Mutations in a nanobody directed at the Spo0A C-terminal domain

The target was a Bacillota protein containing a sporulation initiation factor Spo0A C-terminal domain, with this sequence: MGSRRAVAVEYLLSLGFKPGNSGFYYLSDLITMRLSGEEIAPLSTCGYPKVGRKYKKSAATVDKSIQNAISGAWMRGDIDTLYLQFGNTVSSDRGKPGNLQFVFQACENLRCSRISGSGNEK

The starting binder was a nanobody (VHH), with this sequence: QVQLVETGGGLVQPGGSLKLSCAASGSSFILYIMGWYRQAPGKQRELVATMNPEGPIKSEDSVKGRFTISRDNAKNTVYLQMNSLKPEDTAVYYCNAQRIVNRSENYWGQGTQVTVSS

The two are predicted to dock like this:
């Protein structure tokens, strides 16, 4: 629980997110909830209301704050790192992931990153 | 930069147990895939078990049910509990750390010898 949130926080920081943005904390919570097995999709009827109740914010405010946090990270972050981590979620129209796709891909990256090294394939 | 130091190797009889430890220093390993590898004389280094920051444990078939990887992020330490040891498990065991957001950050320990012999 607490260690799961620390993993989410460290991951967002490693991508260029700023803890001064309220969207940072909303994303930290959504990632933590999904890693714990709690349902967050669809965001409009599930994840955002859950986060909104905690912070006394509307689902629309949560949505917008997360969009702003992601946009900020994409402006500041290392493009090669962001492409490596999220290239599969980027549409040709936007160049950055949508809110749900970001959370899902972040969780996947924390769970299922490929091993590299001197191991043998047989 | 991460520095890895393995401990806990030694001589043990078949059927015995050992617990290997790998202490990481220099930075937090919270965003690292941690792994144990082993290399027997004359053989290539092979994967034993890995653990992602939030992921499932992955183990080589030959050690499933006998070896368990675990981590303590507060102590920056990863463990390998080895049970029901066989002579075939004799090898140098290496700890590995690979950061999930930077492919070039891949670190190895010096290794610890495990010998299973009567």
């Amino acid at each position: 629980m607490g260690s799961r949130r620390a993993v989410a926080v460290e991951y967002l920081l490693s991508l260029g997110f700023k803890p001064g943005n309220s969207g940072f904390y909303y994303l930290s919570d959504l990632i933590t909830m999904r890693l714990s097995g709690e349902e967050i999709a669809p965001l409009s009827t599930c994840g955002y209301p859950k986060v909104g109740r905690k912070y006394k914010k509307s689902a629309a405010t949560v949505d917008k704050s997360i969009q702003n946090a992601i946009s900020g990270a994409w402006m500041r972050g290392d493009i090669d790192t962001l492409y490596l981590q999220f290239g599969n979620t980027v549409s040709s129209d936007r160049g950055k992931p949508g809110n749900l796709q970001f959370v899902f891909q972040a969780c996947e990256n924390l769970r299922c990153s490929r091993i590299s090294g001197s191991g043998n394939e047989k | 930069q991460v520095q890895l130091v393995e401990t806990g190797g030694g001589l043990v009889q078949p059927g015995g147990s050992l617990k290997l430890s790998c202490a990481a220093s220099g930075s937090s390993f919270i965003l690292y895939i941690m792994g144990w590898y082993r290399q027997a004389p004359g053989k290539q280094r092979e994967l034993v078990a890995t653990m992602n920051p939030e992921g499932p444990i992955k183990s080589e078939d030959s050690v499933k049910g006998r070896f368990t990887i675990s981590r303590d992020n507060a102590k920056n330490t990863v463990y390998l509990q080895m049970n029901s040891l066989k002579p075939e498990d004799t090898a140098v065991y290496y700890c590995n750390a690979q950061r999930i957001v930077n492919r070039s950050e891949n670190y190895w320990g010096q290794g610890t010898q495990v010998t299973v012999s009567s």

Residues are numbered sequentially along each chain, without an antibody numbering scheme. All structures and outcomes here were computed, and none was measured.

The site combined a helical surface of the target, including V7, Y11, L35 and L110, with the loop following target R111. From the binder's CDR1, I30 and L31 covered target A6, V7, E10 and Y11, while I33 met target S113. In CDR2, N52 lay against target R111, and E54 reached target R4, V7, L35 and L110. In CDR3, I100 and V101 rested on target Y11, R103 on target L84, and Q98 hydrogen-bonded to target S116. This design served as the initial lead.

The first variant modeled was N106Y, and it appeared to leave binding essentially unaffected. In CDR3, N106 had only grazed target S116, and the tyrosine found no steady contact, so the larger ring seemed to have little to act on. The mutation was not kept.

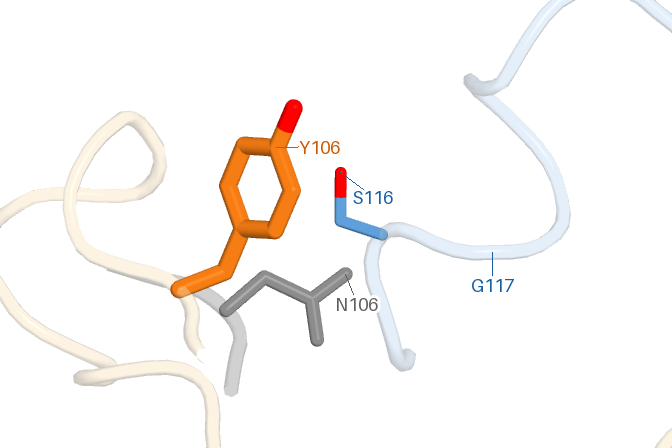
N106Y near target S116 and G117, with the old side chain in gray, the new one in orange and target residues in blue. The close-ups each come from a single predicted structure, whose polar contacts are dashed; some don't hold up in repeat predictions, and the text doesn't count them.

In the R103K variant, predicted recognition of the target was intact. Lysine lay against target L84 as the CDR3 arginine had. Both side chains carry a positive charge at the end of a hydrocarbon stem, and that stem was probably what the leucine contacted. The starting design remained the current lead.

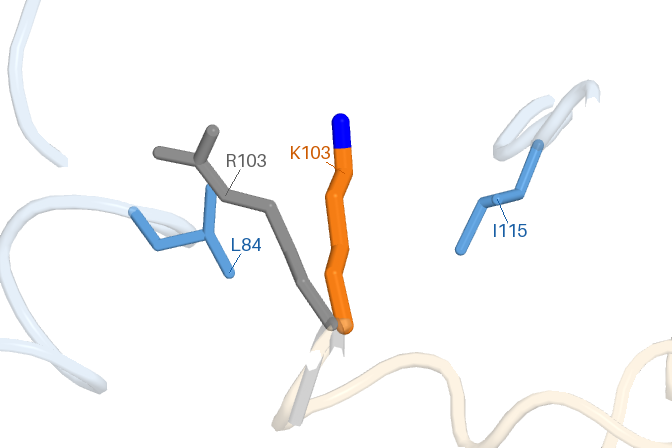
R103K beside target L84 and I115.

According to the prediction, the P53S variant bound far worse than the current lead. The CDR2 proline had only brushed target V7 and L110, yet with serine the binder could not be placed reliably. Such light contacts did not explain the loss. A small polar residue may have suited this nonpolar surface poorly, or left the loop too flexible. Proline stayed.

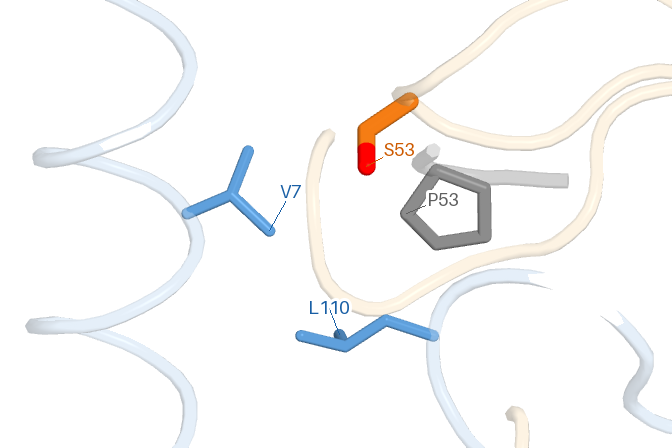
P53S laid onto the earlier design's pose, with target V7 and L110.

E54L was predicted to render the binder more potent at binding the target. The CDR2 glutamate had formed a salt bridge with target R4 and a backbone hydrogen bond with target L110, but it also lay among the nonpolar side chains of target V7, L35 and L110. Leucine gave up those polar bonds, kept the nonpolar neighbors and reached target R111. Nearby, binder P53 settled onto target V7, and the hydrogen bond from binder N52 moved from the backbone of target S113 to that of L110. Covering this patch with hydrocarbon was apparently worth more than the salt bridge. The variant became the current lead.

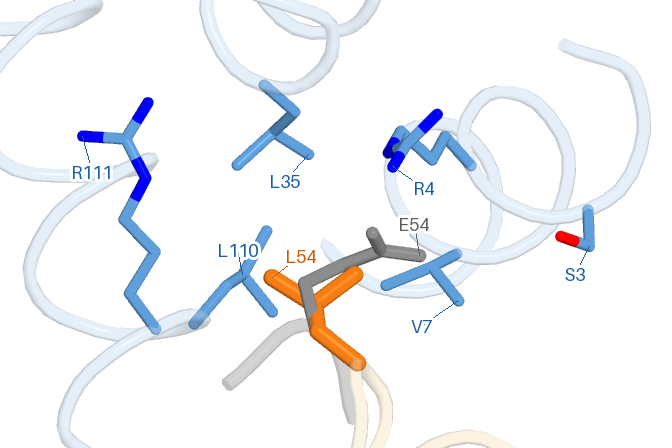
E54L among target R4, V7, L35, L110 and R111.

The sequence containing Q98R was computed to bind much more loosely. The CDR3 glutamine had hydrogen-bonded to both the side chain and backbone of target S116. Arginine exchanged these bonds for a salt bridge with target E121. Although binder N52 gained contact with target S113, binder P53 lost target V7 and binder L54 lost target R111. The new charge pair may have come at the price of a poorer fit in CDR2, and the mutation was dropped.

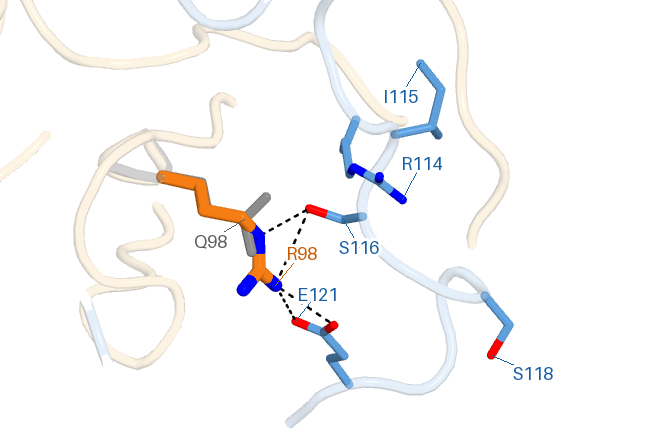
Q98R with target R114, I115, S116, S118 and E121.

Modeled next was I100L+E105R+N106S, which appeared to impair binding. Within CDR3, L100 preserved the isoleucine's contacts with target Y11 and L110 and its backbone hydrogen bond to target Q85. Position 105 had no steady contact with either charge. Binder N106, which in the current lead hydrogen-bonded to target S118, became a serine that only skimmed the target loop, and binder Q98 lost its bond to the target S116 side chain. A weaker hold on that loop was a plausible cause, but no single mutation could be blamed. None was kept.

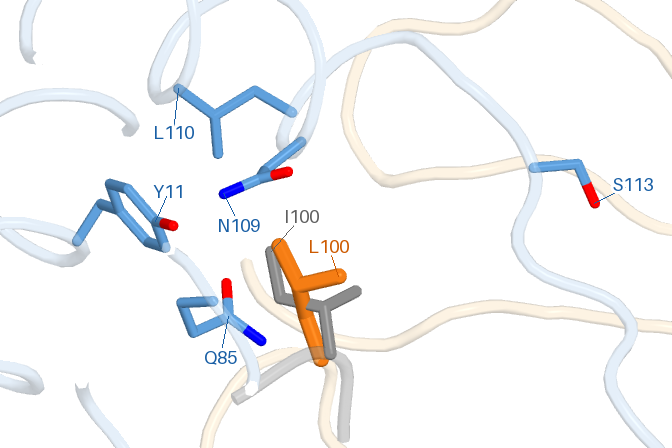
I100L near target Y11, Q85 and L110.

In the G35W+L54Y+I100Y variant, predicted recognition was far poorer. No dependable binding arrangement emerged. Binder G35 in CDR1 had made no steady target contact, whereas L54 and I100 had both fitted against target L110 and its neighbors. Aromatic rings might have crowded that surface, or tryptophan might have disturbed the nanobody's own packing. These possibilities could not be separated, and the current lead stood.

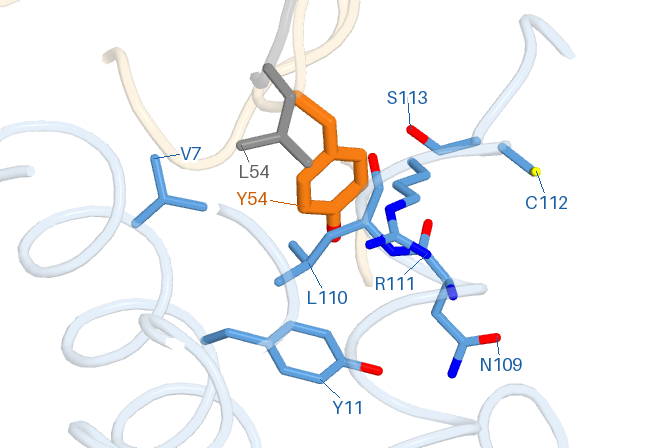
L54Y laid onto the earlier design's pose, with target V7, Y11, L110 and R111.

By the prediction, I30V+L31K+P53M bound far worse than the current lead. Here too the binder had no reliable placement. The original residues had formed a nonpolar cover over target A6, V7, E10 and Y11. Shortening residue 30, charging residue 31 and lengthening residue 53 could each have disrupted it, and any attraction between lysine and target E10 evidently did not compensate. The set was discarded.

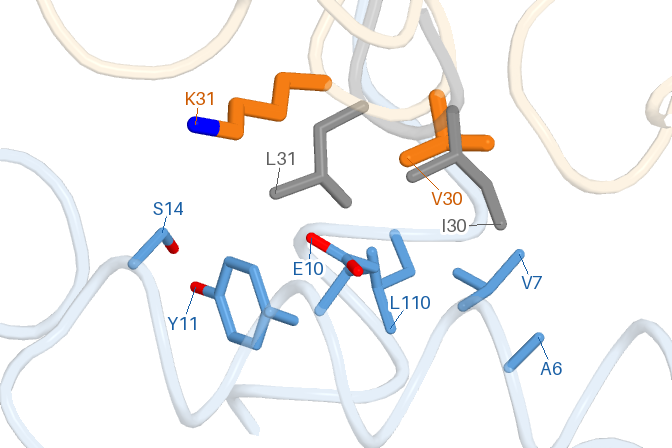
I30V+L31K laid onto the earlier design's pose, with target A6, V7, E10 and Y11.

P53V was expected to leave the binder about as potent at binding as the current lead. Valine kept the proline's contact with target V7 and added target L110, while binder L54 lost V7. Set beside the serine result, this suggested that a compact nonpolar side chain mattered more here than the proline ring itself. With no clear gain, proline was retained.

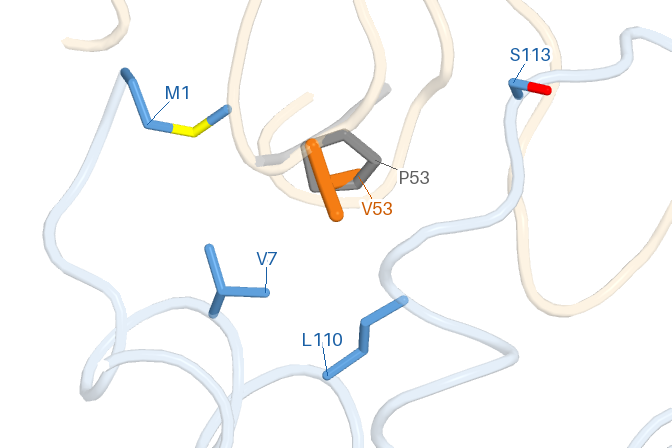
P53V near target M1, V7, L110 and S113.

The sequence containing I33N+R103Y+N106Y bound with roughly unchanged tightness in the model. In CDR1, N33 replaced the isoleucine's packing on target S113 with hydrogen bonds to the backbone of target C112 and R114. In CDR3, Y103 rested on target L84, which arginine had only grazed in this lead, and Y106 traded a hydrogen bond to target S118 for contact with target G117. The backbone of binder V101 also gained a bond to target Q85. These exchanges seemed to balance, and none was carried forward.

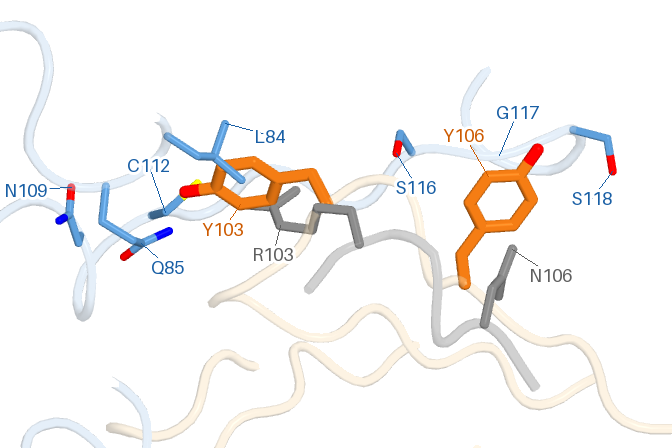
R103Y+N106Y with target L84, Q85, G117 and S118.

When P56D was modeled, it appeared to enhance binding. Neither proline nor aspartate made a steady target contact at this CDR2 position. Elsewhere, binder Q98 gained packing on target I115 but lost its bond to the target S116 side chain, and binder N52 lost its bond to the target L110 backbone. The contacts did not explain the gain. A freer backbone or longer-range attraction to target R111 and R114 may have contributed. The current lead now carried E54L+P56D.

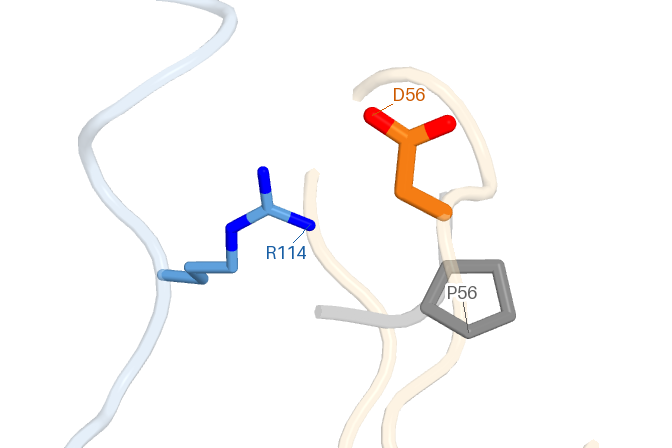
P56D with target R114.

For N52Q+G55M+N106Q, computed recognition of the target was much poorer. Binder N52 had lightly touched target L110 and R111, and the longer glutamine instead hydrogen-bonded to the target S113 backbone. Binder M55 lost the glycine's faint contact with target M1, and Q106 only brushed target S116 and G117. Contacts with target R4, S14 and S116 were even gained elsewhere, so the contacts did not account for the decline. Replacing glycine might have strained the CDR2 turn, although that change was not tested alone. The variant was set aside.

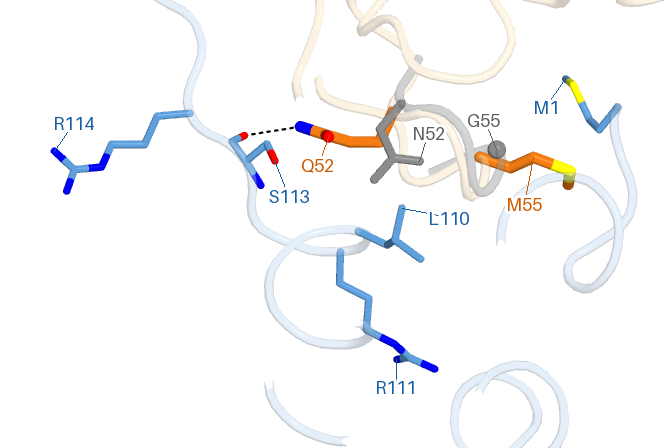
N52Q+G55M near target M1, L110, R111 and S113.

According to the prediction, L54I+Q98W+N106D bound better than the current lead. Binder I54 kept target L35, L110 and R111 while releasing V7. Residue 98 moved from target I115 to lie against target R114, and residue 106, previously without a steady partner, formed a salt bridge with that same arginine. An aromatic face and a carboxylate are both natural partners for arginine, which may explain the gain, though no mutation was isolated. Binder D56 also gained a salt bridge with target R111, I100 reached target C112 and V101 reached target S14, while I33 lost target I115. All three mutations entered the current lead.

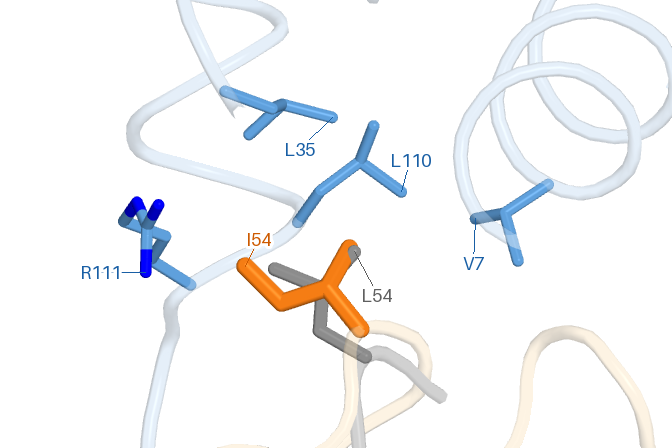
L54I with target V7, L35, L110 and R111.

V101Y was predicted to make the binder less potent at binding. The CDR3 valine had sat against target Y11 and S14. Tyrosine kept S14 and the backbone bond to target Q85, added a hydrogen bond to the S14 backbone, and left Y11 for target T81. Neighboring binder residues gained contacts with target T81, L84 and C112, but binder I54 and I100 both lost target L110, and I100 also lost target C112. The ring seemed to draw the binder away from the central nonpolar patch, and valine stayed.

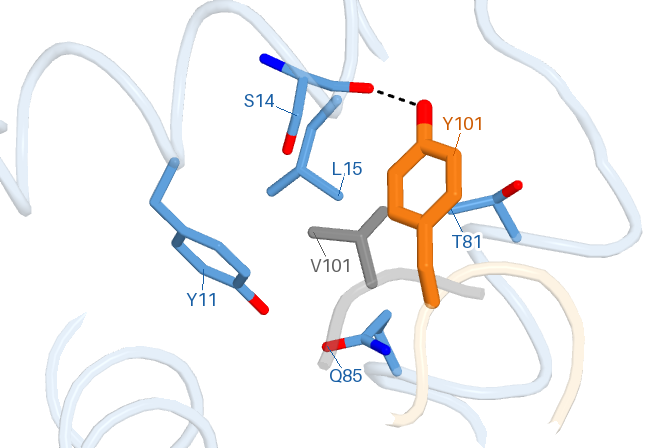
V101Y among target Y11, S14, T81 and Q85.

The sequence containing K58E was computed to bind about as tightly as the current lead. The CDR2 lysine had scarcely reached target S113, and glutamate lay more fully against it without forming a salt bridge. Charge appeared to matter little at this position. The mutation was not adopted.

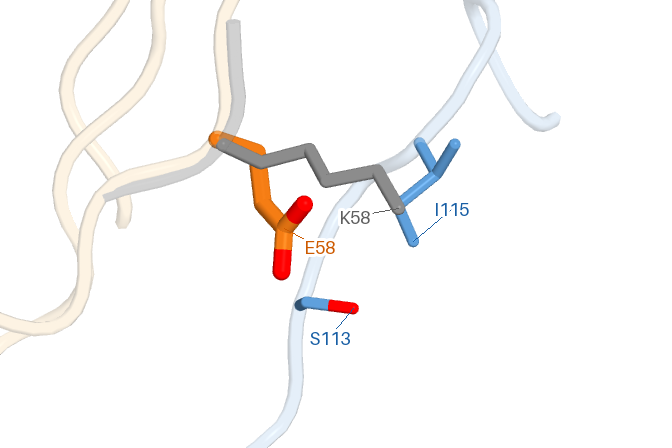
K58E beside target S113 and I115.

The modeled combination I54L+D56P+W98G appeared to impair binding. Binder L54 met the same target residues as isoleucine, but P56 could not form the salt bridge with target R111, and G98 gave up target R114 for a faint touch on I115. The binder shifted, with S28, P53 and I57 gaining target E10, V7 and S113, respectively. Meanwhile binder I33 lost target S113, and V101 lost target S14 and Q85. Removing partners for the target's arginines was a likely cause, consistent with the earlier benefit of P56D, though the individual shares were unknown. The current lead was kept.

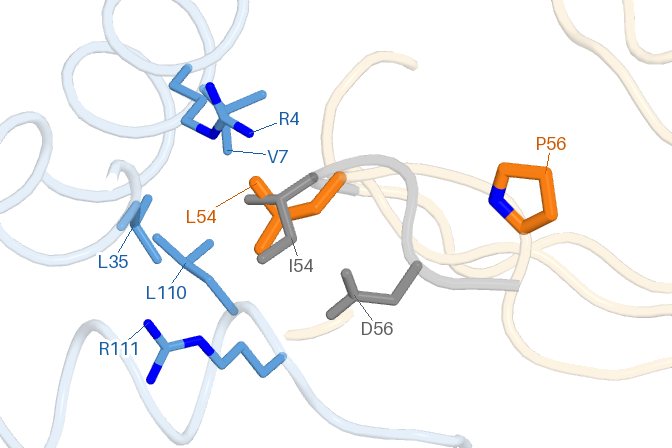
I54L+D56P near target V7, L35, L110 and R111.

With P53V placed in the current lead, predicted recognition was again intact. Valine made fuller contact with target V7 and L110 than proline had, and binder N52 and K58 engaged target S113. Against this, binder D56 lost its salt bridge with target R111 and I100 lost target C112. The gains and losses apparently canceled, and proline remained.

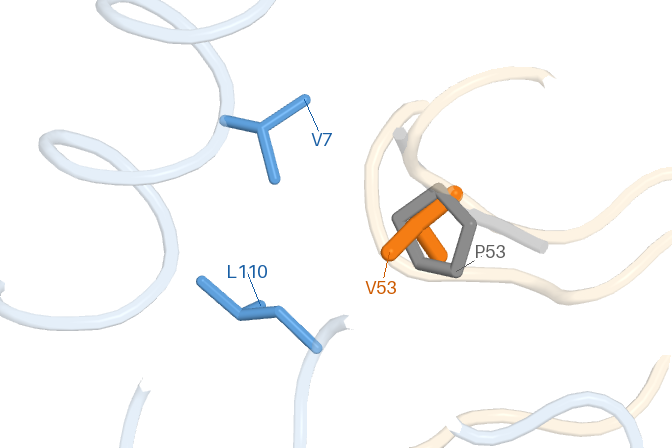
P53V with target V7 and L110.

The best design overall was the lead established by L54I+Q98W+N106D. It differed from the start by E54I+P56D+Q98W+N106D and was predicted to bind far better, with a confidently modeled interface. Its sequence was: QVQLVETGGGLVQPGGSLKLSCAASGSSFILYIMGWYRQAPGKQRELVATMNPIGDIKSEDSVKGRFTISRDNAKNTVYLQMNSLKPEDTAVYYCNAWRIVNRSEDYWGQGTQVTVSS

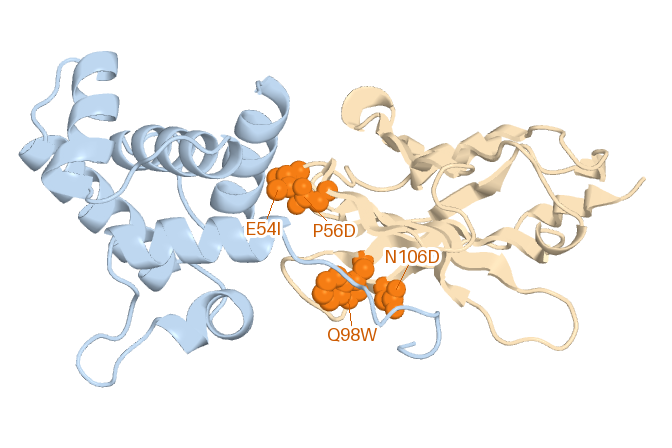
The final complex, with the target in pale blue, the binder in pale orange and side chains that differ from the start as orange spheres.

Taken together, the predictions favored aliphatic side chains over the target's helical surface. Binder I30 and L31 covered target A6, V7, E10 and Y11, leucine or isoleucine at 54 met target L35 and L110, and I100 and V101 held target Y11 while their backbones bonded to target Q85. Binder position 53 accepted proline or valine. Around the target's arginines, the favored design placed D56 by target R111, and W98 and D106 on target R114, although the latter pair was introduced only in combination. Binder positions 58 and 103 tolerated the substitutions tried.

The predictions disfavored serine at binder position 53, glutamate at 54, arginine at 98 and tyrosine at 101. Less specifically, they disfavored combinations that put aromatic rings at 35, 54 and 100, altered I30 and L31, or replaced N52 and G55. Overall, they favored a close nonpolar fit around target V7, Y11 and L110, with acidic and aromatic partners for the nearby arginines, over new polar bonds that disturbed that fit.